# Fitting a minibinder to a biotin/lipoic acid binding domain protein

The target, a biotin/lipoic acid binding domain protein or one domain of it: MADVAAHITGTVWKIEVKVGQQVSSGDTLVILESMKMEMPVEAPEGGTVKEIRCKEAQAVTEGDVLVVLG

The starting minibinder, 82 residues long: DNEADLNLEGLSPEQQANVRSMFREAKRILRRVRPRSARARQLRRLVRRFLEVLKDITPEELRDAMGMMQSFRRTERAVLAQ

Here is the predicted structure of the unmutated complex.
């Protein structure tokens, strides 16, 4: 079980996964936008998406939990 | 790809030092990280884009740039550990 947090402050540009989806280490879960750069937030390990705690266009701060993996 | 390309106008001496430091570190990541995995190639693409952003960075952008640099360091460590 892993909390996947924003690695930078920015805006949620795109959510690439759905609750229940299987992911592998390194898979992109969320894309954050800052300074016109699209920064991927990647799965740190394989697992199933248990919860998505963000919405597209939402402002987030570094450290905010965006996705929970089980 | 050279510090001489940086436009540091409008930045304080401390801010200029920070930008130069980030520029050097970003270039170091490109030297150390080989494009042998998808994750490494993605990191390298982002770092190359970041080098372009630094060339004309504004004081208002510096905090976010520093956060991006920390993200690149974390990803670099993960890629090099594989």
């Amino acid at each position: 079980m892993a909390d996947v947090a924003a690695h930078i402050t920015g805006t949620v540009w795109k959510i690439e996964v759905k609750v229940g989806q299987q992911v592998s280490s390194g898979d992109t879960l969320v894309i954050l936008e800052s300074m016109k750069m699209e920064m991927p937030v990647e799965a740190p390990e394989g697992g199933t998406v248990k919860e998505i705690r963000c919405k597209e266009a939402q402002a987030v701060t570094e450290g905010d939990v965006l996705v929970v993996l089980g | 790809d050279n510090e001489a390309d940086l436009n540091l106008e409008g930045l304080s001496p401390e801010q200029q030092a920070n930008v130069r430091s980030m520029f050097r570190e970003a270039k170091r990541i490109l030297r150390r990280v080989r494009p042998r995995s998808a994750r490494a190639r993605q990191l390298r693409r982002l770092v190359r884009r970041f080098l372009e952003v630094l060339k004309d960075i504004t004081p208002e952008e510096l905090r976010d740039a520093m956060g991006m640099m920390q993200s690149f360091r974390r990803t670099e460590r993960a890629v090099l550990a594989q």

The site on the target combines strand residues S34, M37, E38, M39, P40 and E42 with loop residues H7, I8, T9, G26, T28, M35, K36 and E62. Its methionines and proline offer nonpolar surface, with polar and acidic groups nearby.

The binder meets it with two helices. Helix 2 supplies the nonpolar L46, F50 and V53, and helix 3 supplies A65, M68 and F72. At the start, binder R39 forms a salt bridge with target E42, and binder R74 with target E62.

Every structure and ranking here is a computed prediction, and none is a laboratory measurement. Each variant is made from, and compared with, the best design so far, called the parent.

## Helix 2 around target P40

Q: What happens with L46->F, an aromatic ring in place of a leucine on helix 2?

A: The variant ranks worse. L46 rests against target M39 and P40, whereas with phenylalanine the binder cannot be placed reliably. The larger, flatter side chain may fit this spot poorly, though there are no new contacts to check that against.

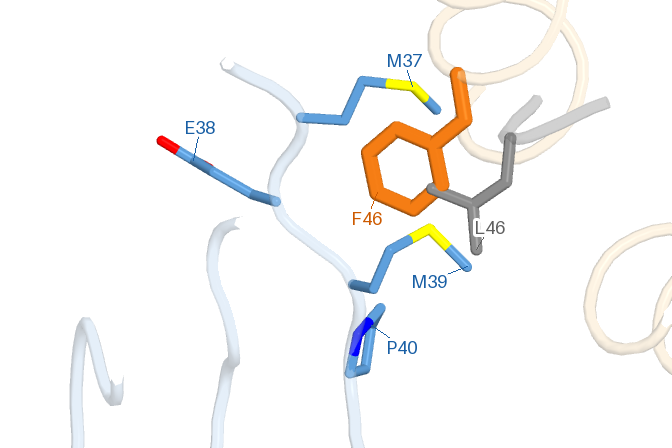
L46->F beside target M37, E38, M39 and P40, with the old side chain gray, the new one orange and the target's residues blue. Each close-up shows one of several predicted models, with close polar atoms joined by dashes; the text goes by what most predictions agree on, which may be fewer bonds.

Q: How does Q42->R fare, one turn earlier on the same helix?

A: It ranks better and becomes the parent. The glutamine only grazes target P40 and E42, while the arginine lies against P40 and donates a hydrogen bond to target T28. Its extra length probably lets it cover the proline and still reach a polar partner.

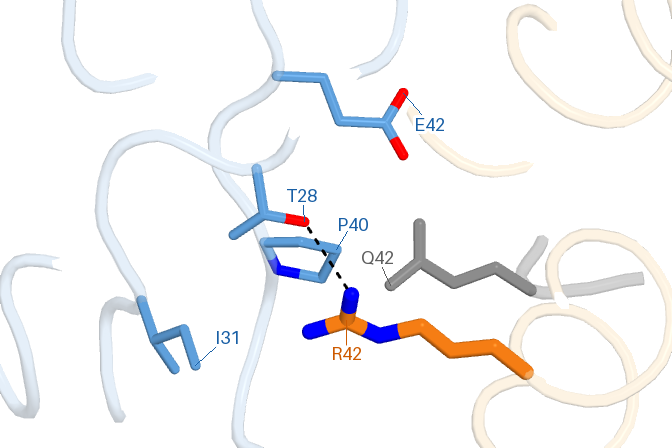
Q42->R with target T28, I31, P40 and E42.

## Helix 3 and the target's methionines

Q: What does an arginine do on helix 3, as T75->R?

A: This one ranks worse. T75 has only a glancing contact with target E42. R75 forms a salt bridge with it and hydrogen bonds to target H7 and the backbone of P40, while binder A65 gains contact with target M35. These additions do not explain the drop, and they show that a busier interface need not rank better.

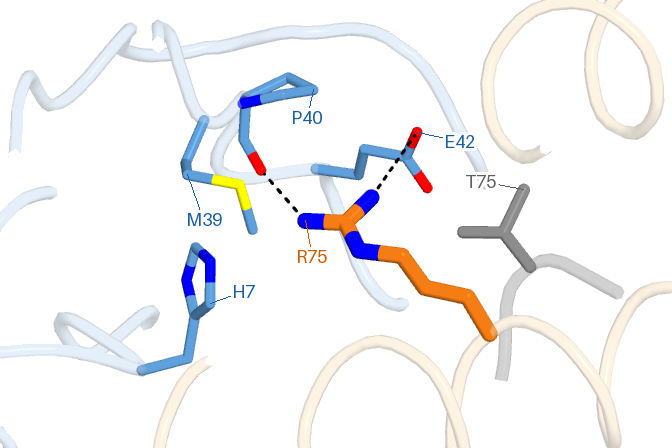
T75->R with target H7, M39, P40 and E42.

Q: Suppose the phenylalanine on helix 3 becomes a leucine, F72->L. What follows?

A: The design ranks worse. F72 sits against target M39, which the leucine hardly reaches. Aromatic rings pair well with the sulfur and methyl group of methionine, and the smaller side chain seems to give up that fit.

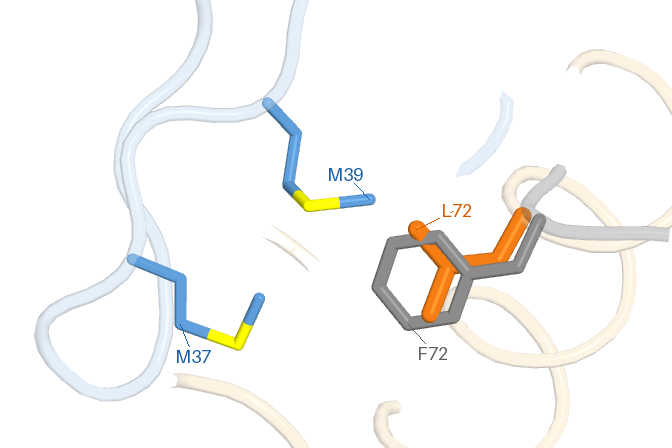
F72->L near target M37 and M39.

Q: And if the same position takes a charge, F72->E?

A: The result is far worse. The ring that meets target M39 is gone, and no dependable arrangement of the complex emerges. A likely reason is that a carboxylate is costly to strip of water, and methionine offers it no compensating partner.

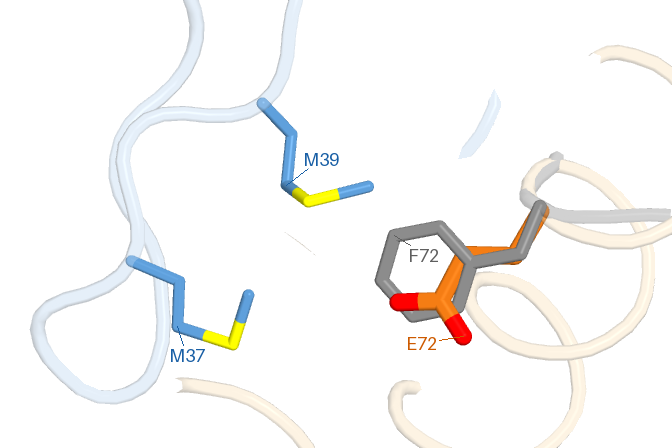
F72->E laid onto the earlier design's pose, near target M37 and M39.

Q: What about neighboring valines on helix 3, S71->V/F72->V?

A: The pair ranks far worse. In the parent, S71 touches target H7 and F72 covers target M39; with the valines, the binder's position is uncertain. Valine is short and a weak helix former, so both reach and helix stability may suffer. Losing F72 could account for much of this, but the two replacements are not separated.

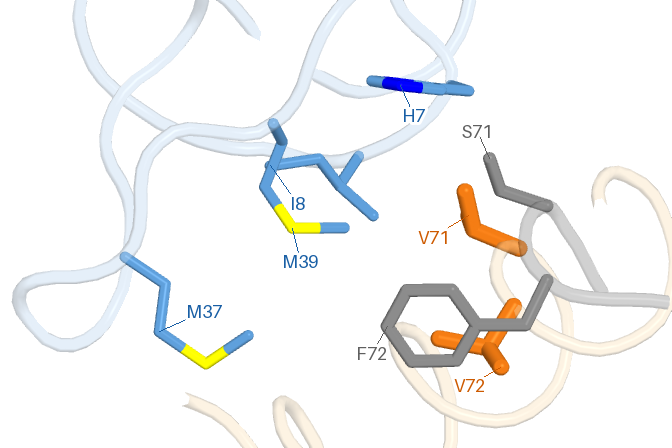
S71->V/F72->V with target H7, I8, M37 and M39.

Q: Where does M68->I, a branched side chain on helix 3, leave the design?

A: It ranks about the same, and the parent keeps M68. The methionine nestles among target I8, S34, M35, M37 and M39, and isoleucine retains all but I8. Meanwhile binder L46 picks up target M39 and binder A65 picks up target M35, which may offset the loss.

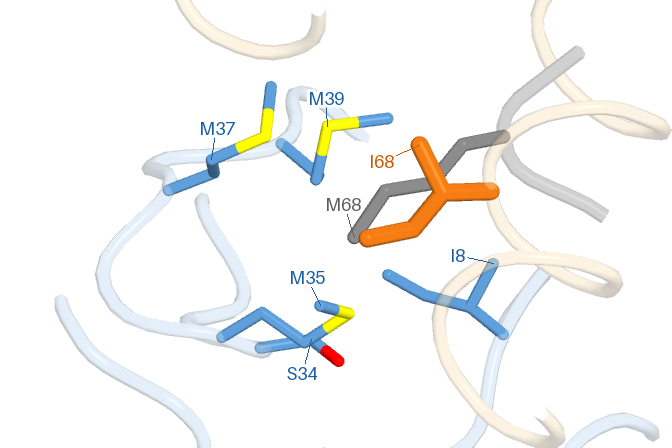
M68->I among target I8, S34, M35, M37 and M39.

Q: How does helix 3 take a shorter acid and a larger ring, E61->D/F72->W?

A: The variant ranks far worse. E61 lies along target M35 and F72 against target M39 in the parent, but the variant has no trustworthy placement. Tryptophan may be too bulky here, or aspartate too short, and neither can be singled out.

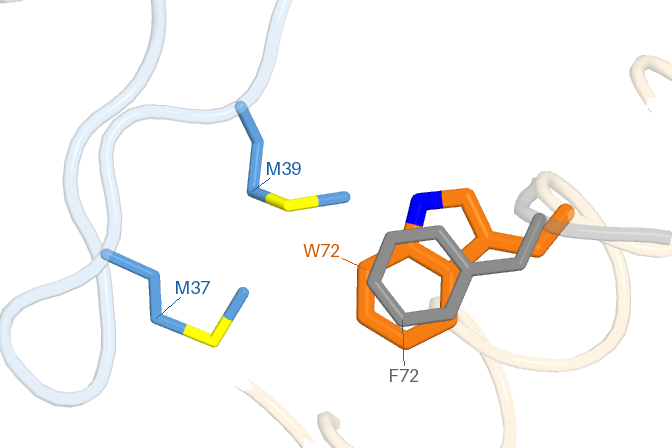
The F72->W replacement near target M37 and M39.

Q: What if position 68 carries a ring, M68->Y?

A: That also ranks far worse, and the complex is too uncertain to read contacts from. The hollow between target I8 and the methionines accepts methionine or isoleucine, so the rigid ring and hydroxyl of tyrosine plausibly mismatch its shape or polarity.

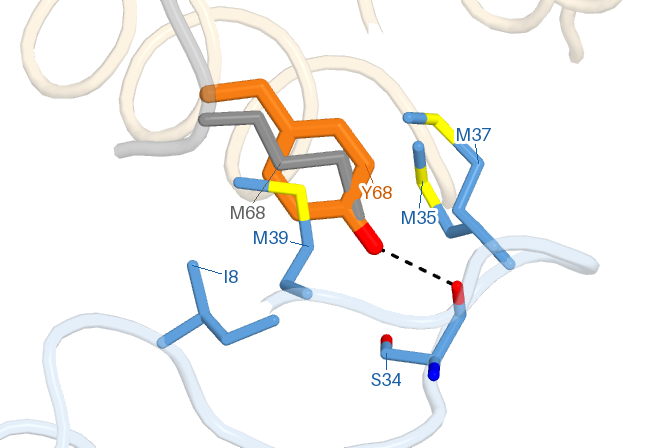
M68->Y among target I8, S34, M35, M37 and M39.

## Alongside the target's H7 to T9 loop

Q: What comes of removing a charge from helix 3 with R74->Q?

A: The ranking is essentially unchanged, and R74 stays. Although it pairs with target E62 in the starting design, in this parent it merely brushes target H7. Glutamine makes no lasting contact, so there appears to be little to lose.

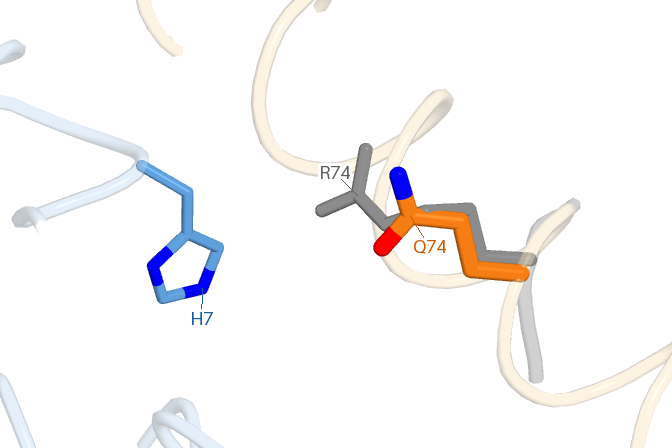
R74->Q near target H7.

Q: How about a tyrosine on each of helices 2 and 3, V53->Y/D64->Y?

A: Together they rank worse. Position 53 trades target M37 for M35, and position 64 keeps target M35 while adding T9. Binder M68 also loses touch with target I8. The rings may disturb the existing fit, but either or both could be responsible.

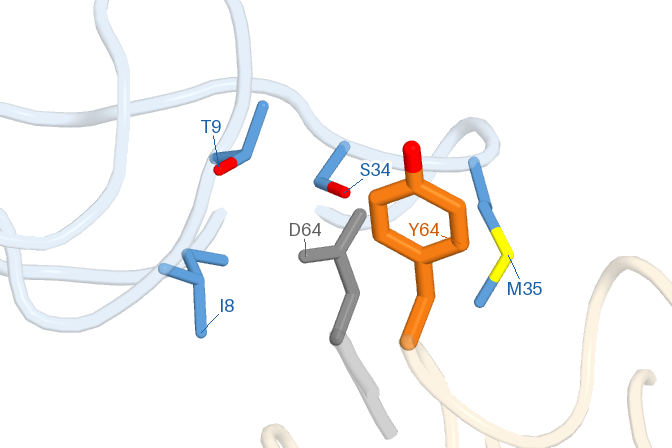
The D64->Y replacement with target I8, T9, S34 and M35.

Q: And a single tyrosine farther along helix 3, S71->Y?

A: It comes out about level with the parent and is not kept. Serine touches only target H7, whereas tyrosine spreads across H7, M39 and P40. There is evidently room for a ring, though the added contact brings no clear benefit.

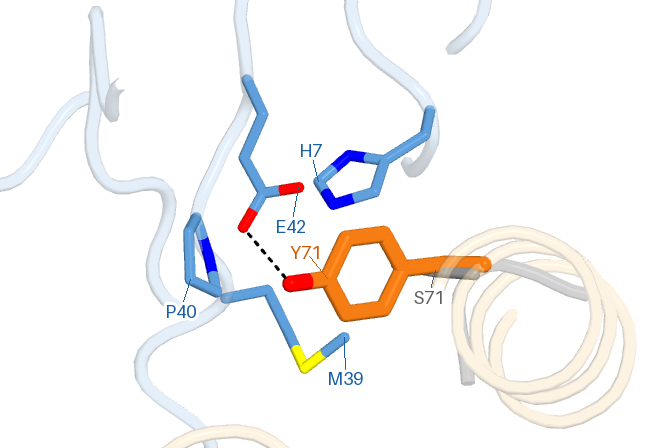
S71->Y with target H7, M39, P40 and E42.

## Both helices around target P40

Q: What happens when the arginine introduced on helix 2 becomes a valine, R42->V?

A: The variant ranks worse. R42 hydrogen bonds to target T28 and leans on P40, while valine keeps no consistent hold on the target. As with the original glutamine, the shorter side chain seems to lack the reach.

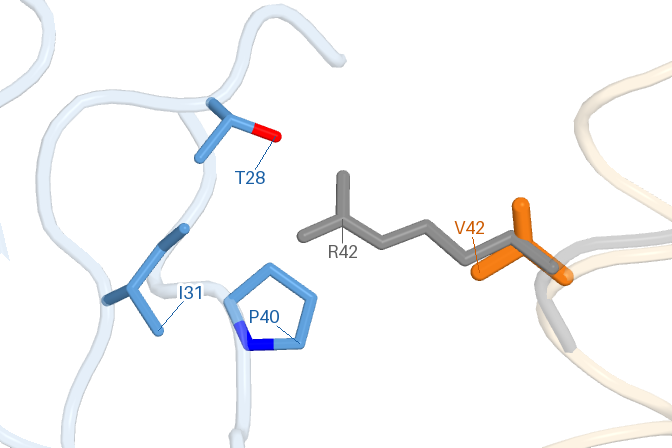
R42->V with target T28, I31 and P40.

Q: What of L46->T/E61->L, making helix 2 more polar and helix 3 less so?

A: This combination ranks far worse. In this parent, L46 meets target M37 and P40, and E61 meets target M35; the variant settles into no credible position. Together with the phenylalanine result, this suggests that leucine suits position 46, although E61->L may share the blame.

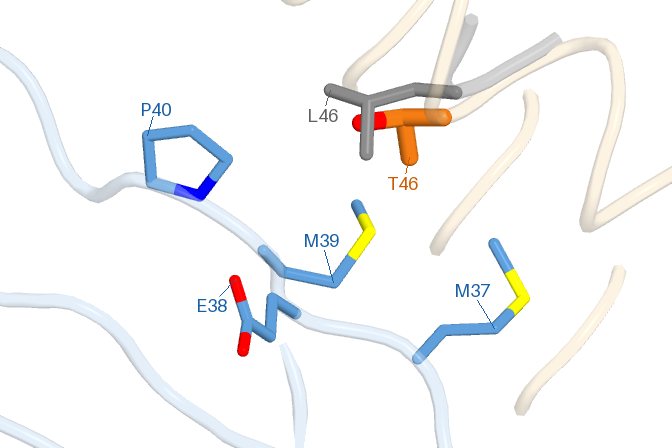
The L46->T replacement beside target M37, E38, M39 and P40.

Q: How does L11->F/S71->W do, with one ring in a binder loop and another on helix 3?

A: It ranks better, and both replacements enter the parent. Position 11 has no persistent contact with the target before or after. W71 keeps the serine's contact with target H7, extends over M39 and P40, and hydrogen bonds to the backbone of P40. Tyrosine covers the same residues without that bond, so the indole NH may be the difference. An indirect effect of F11 cannot be excluded.

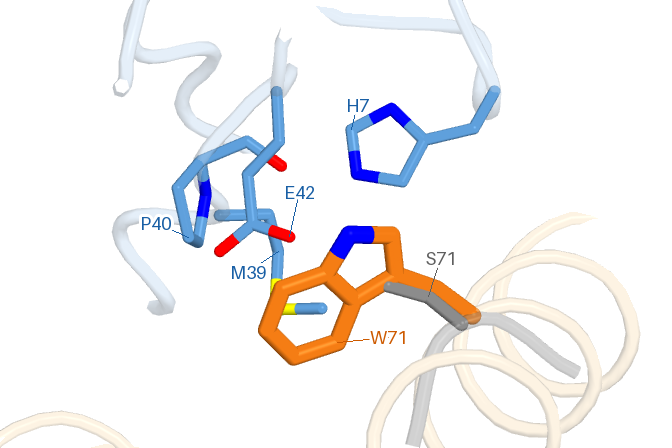
The S71->W replacement with target H7, M39, P40 and E42.

## Around the target's M35 and K36 turn

Q: What does exchanging an acid for its amide on helix 3, D64->N, do?

A: It ranks far better and becomes the parent. D64 only skims target I8, T9, S34 and M35. N64 settles against I8 and T9 and hydrogen bonds to S34 and the backbone of T9. Asparagine is nearly the same size, but it is uncharged and can donate hydrogen bonds as well as accept them, which probably lets it tuck in closer. Elsewhere, binder I57 gains target M35 and binder W71 gains target E42, while binder F50 loses target M37.

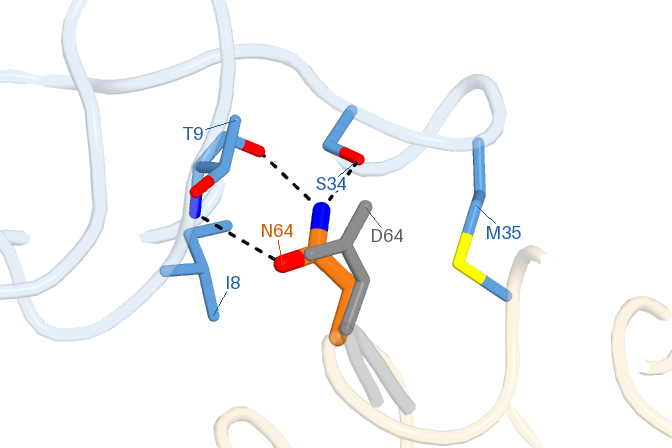
D64->N with target I8, T9, S34 and M35.

Q: What is the effect of reversing a charge on helix 2, R49->E?

A: The ranking hardly moves, so R49 remains. The arginine hydrogen bonds to the backbone of target K36 and lies against M37. Glutamate loses the bond but keeps M37, and binder F50 regains its contact with that methionine. The bond appears either dispensable or compensated.

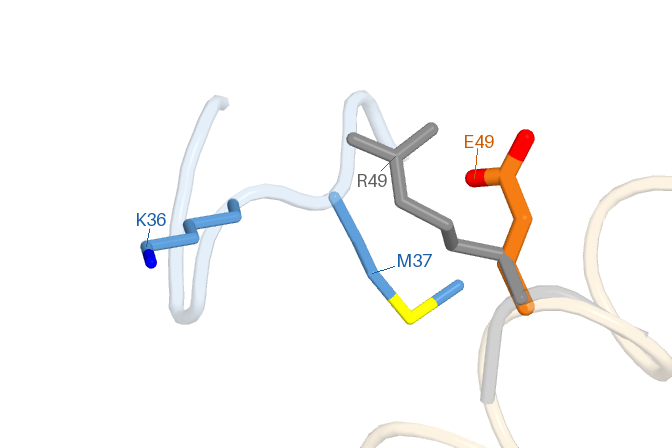
R49->E with target K36 and M37.

## The whole interface

The best design carries L11->F/Q42->R/D64->N/S71->W. It ranks far better than the start, and its interface is predicted with confidence.

Its sequence: DNEADLNLEGFSPEQQANVRSMFREAKRILRRVRPRSARARRLRRLVRRFLEVLKDITPEELRNAMGMMQWFRRTERAVLAQ

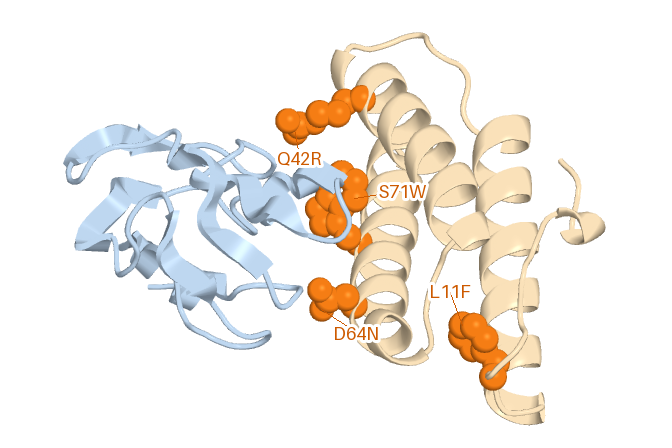
The final complex, with the target pale blue, the binder pale orange and the side chains that differ from the start as orange spheres.

The predictions favor a closely fitted nonpolar face over target M35, M37, M39 and P40. On the binder, that means leucine at 46, methionine or isoleucine at 68 and phenylalanine at 72, with V53, I57 and E61 alongside target M35.

Around that face, they favor well-placed hydrogen bonds. Asparagine at binder position 64, bonding to target T9 and S34, gives the largest gain. Arginine at 42 reaches target T28 and, in the final design, joins binder R39 in pairing with target E42. Tryptophan at 71 bonds to the backbone of target P40, though its benefit is seen only together with binder F11. Binder positions 49 and 74 tolerate the charge changes tried.

The predictions disfavor a smaller or charged side chain at binder position 72, phenylalanine at 46, tyrosine at 68, valine at 42, arginine at 75 and paired tyrosines at 53 and 64. Every variant that replaces F72 or L46 ranks worse or far worse, so the favored approach is to preserve that nonpolar fit and refine the polar contacts around it.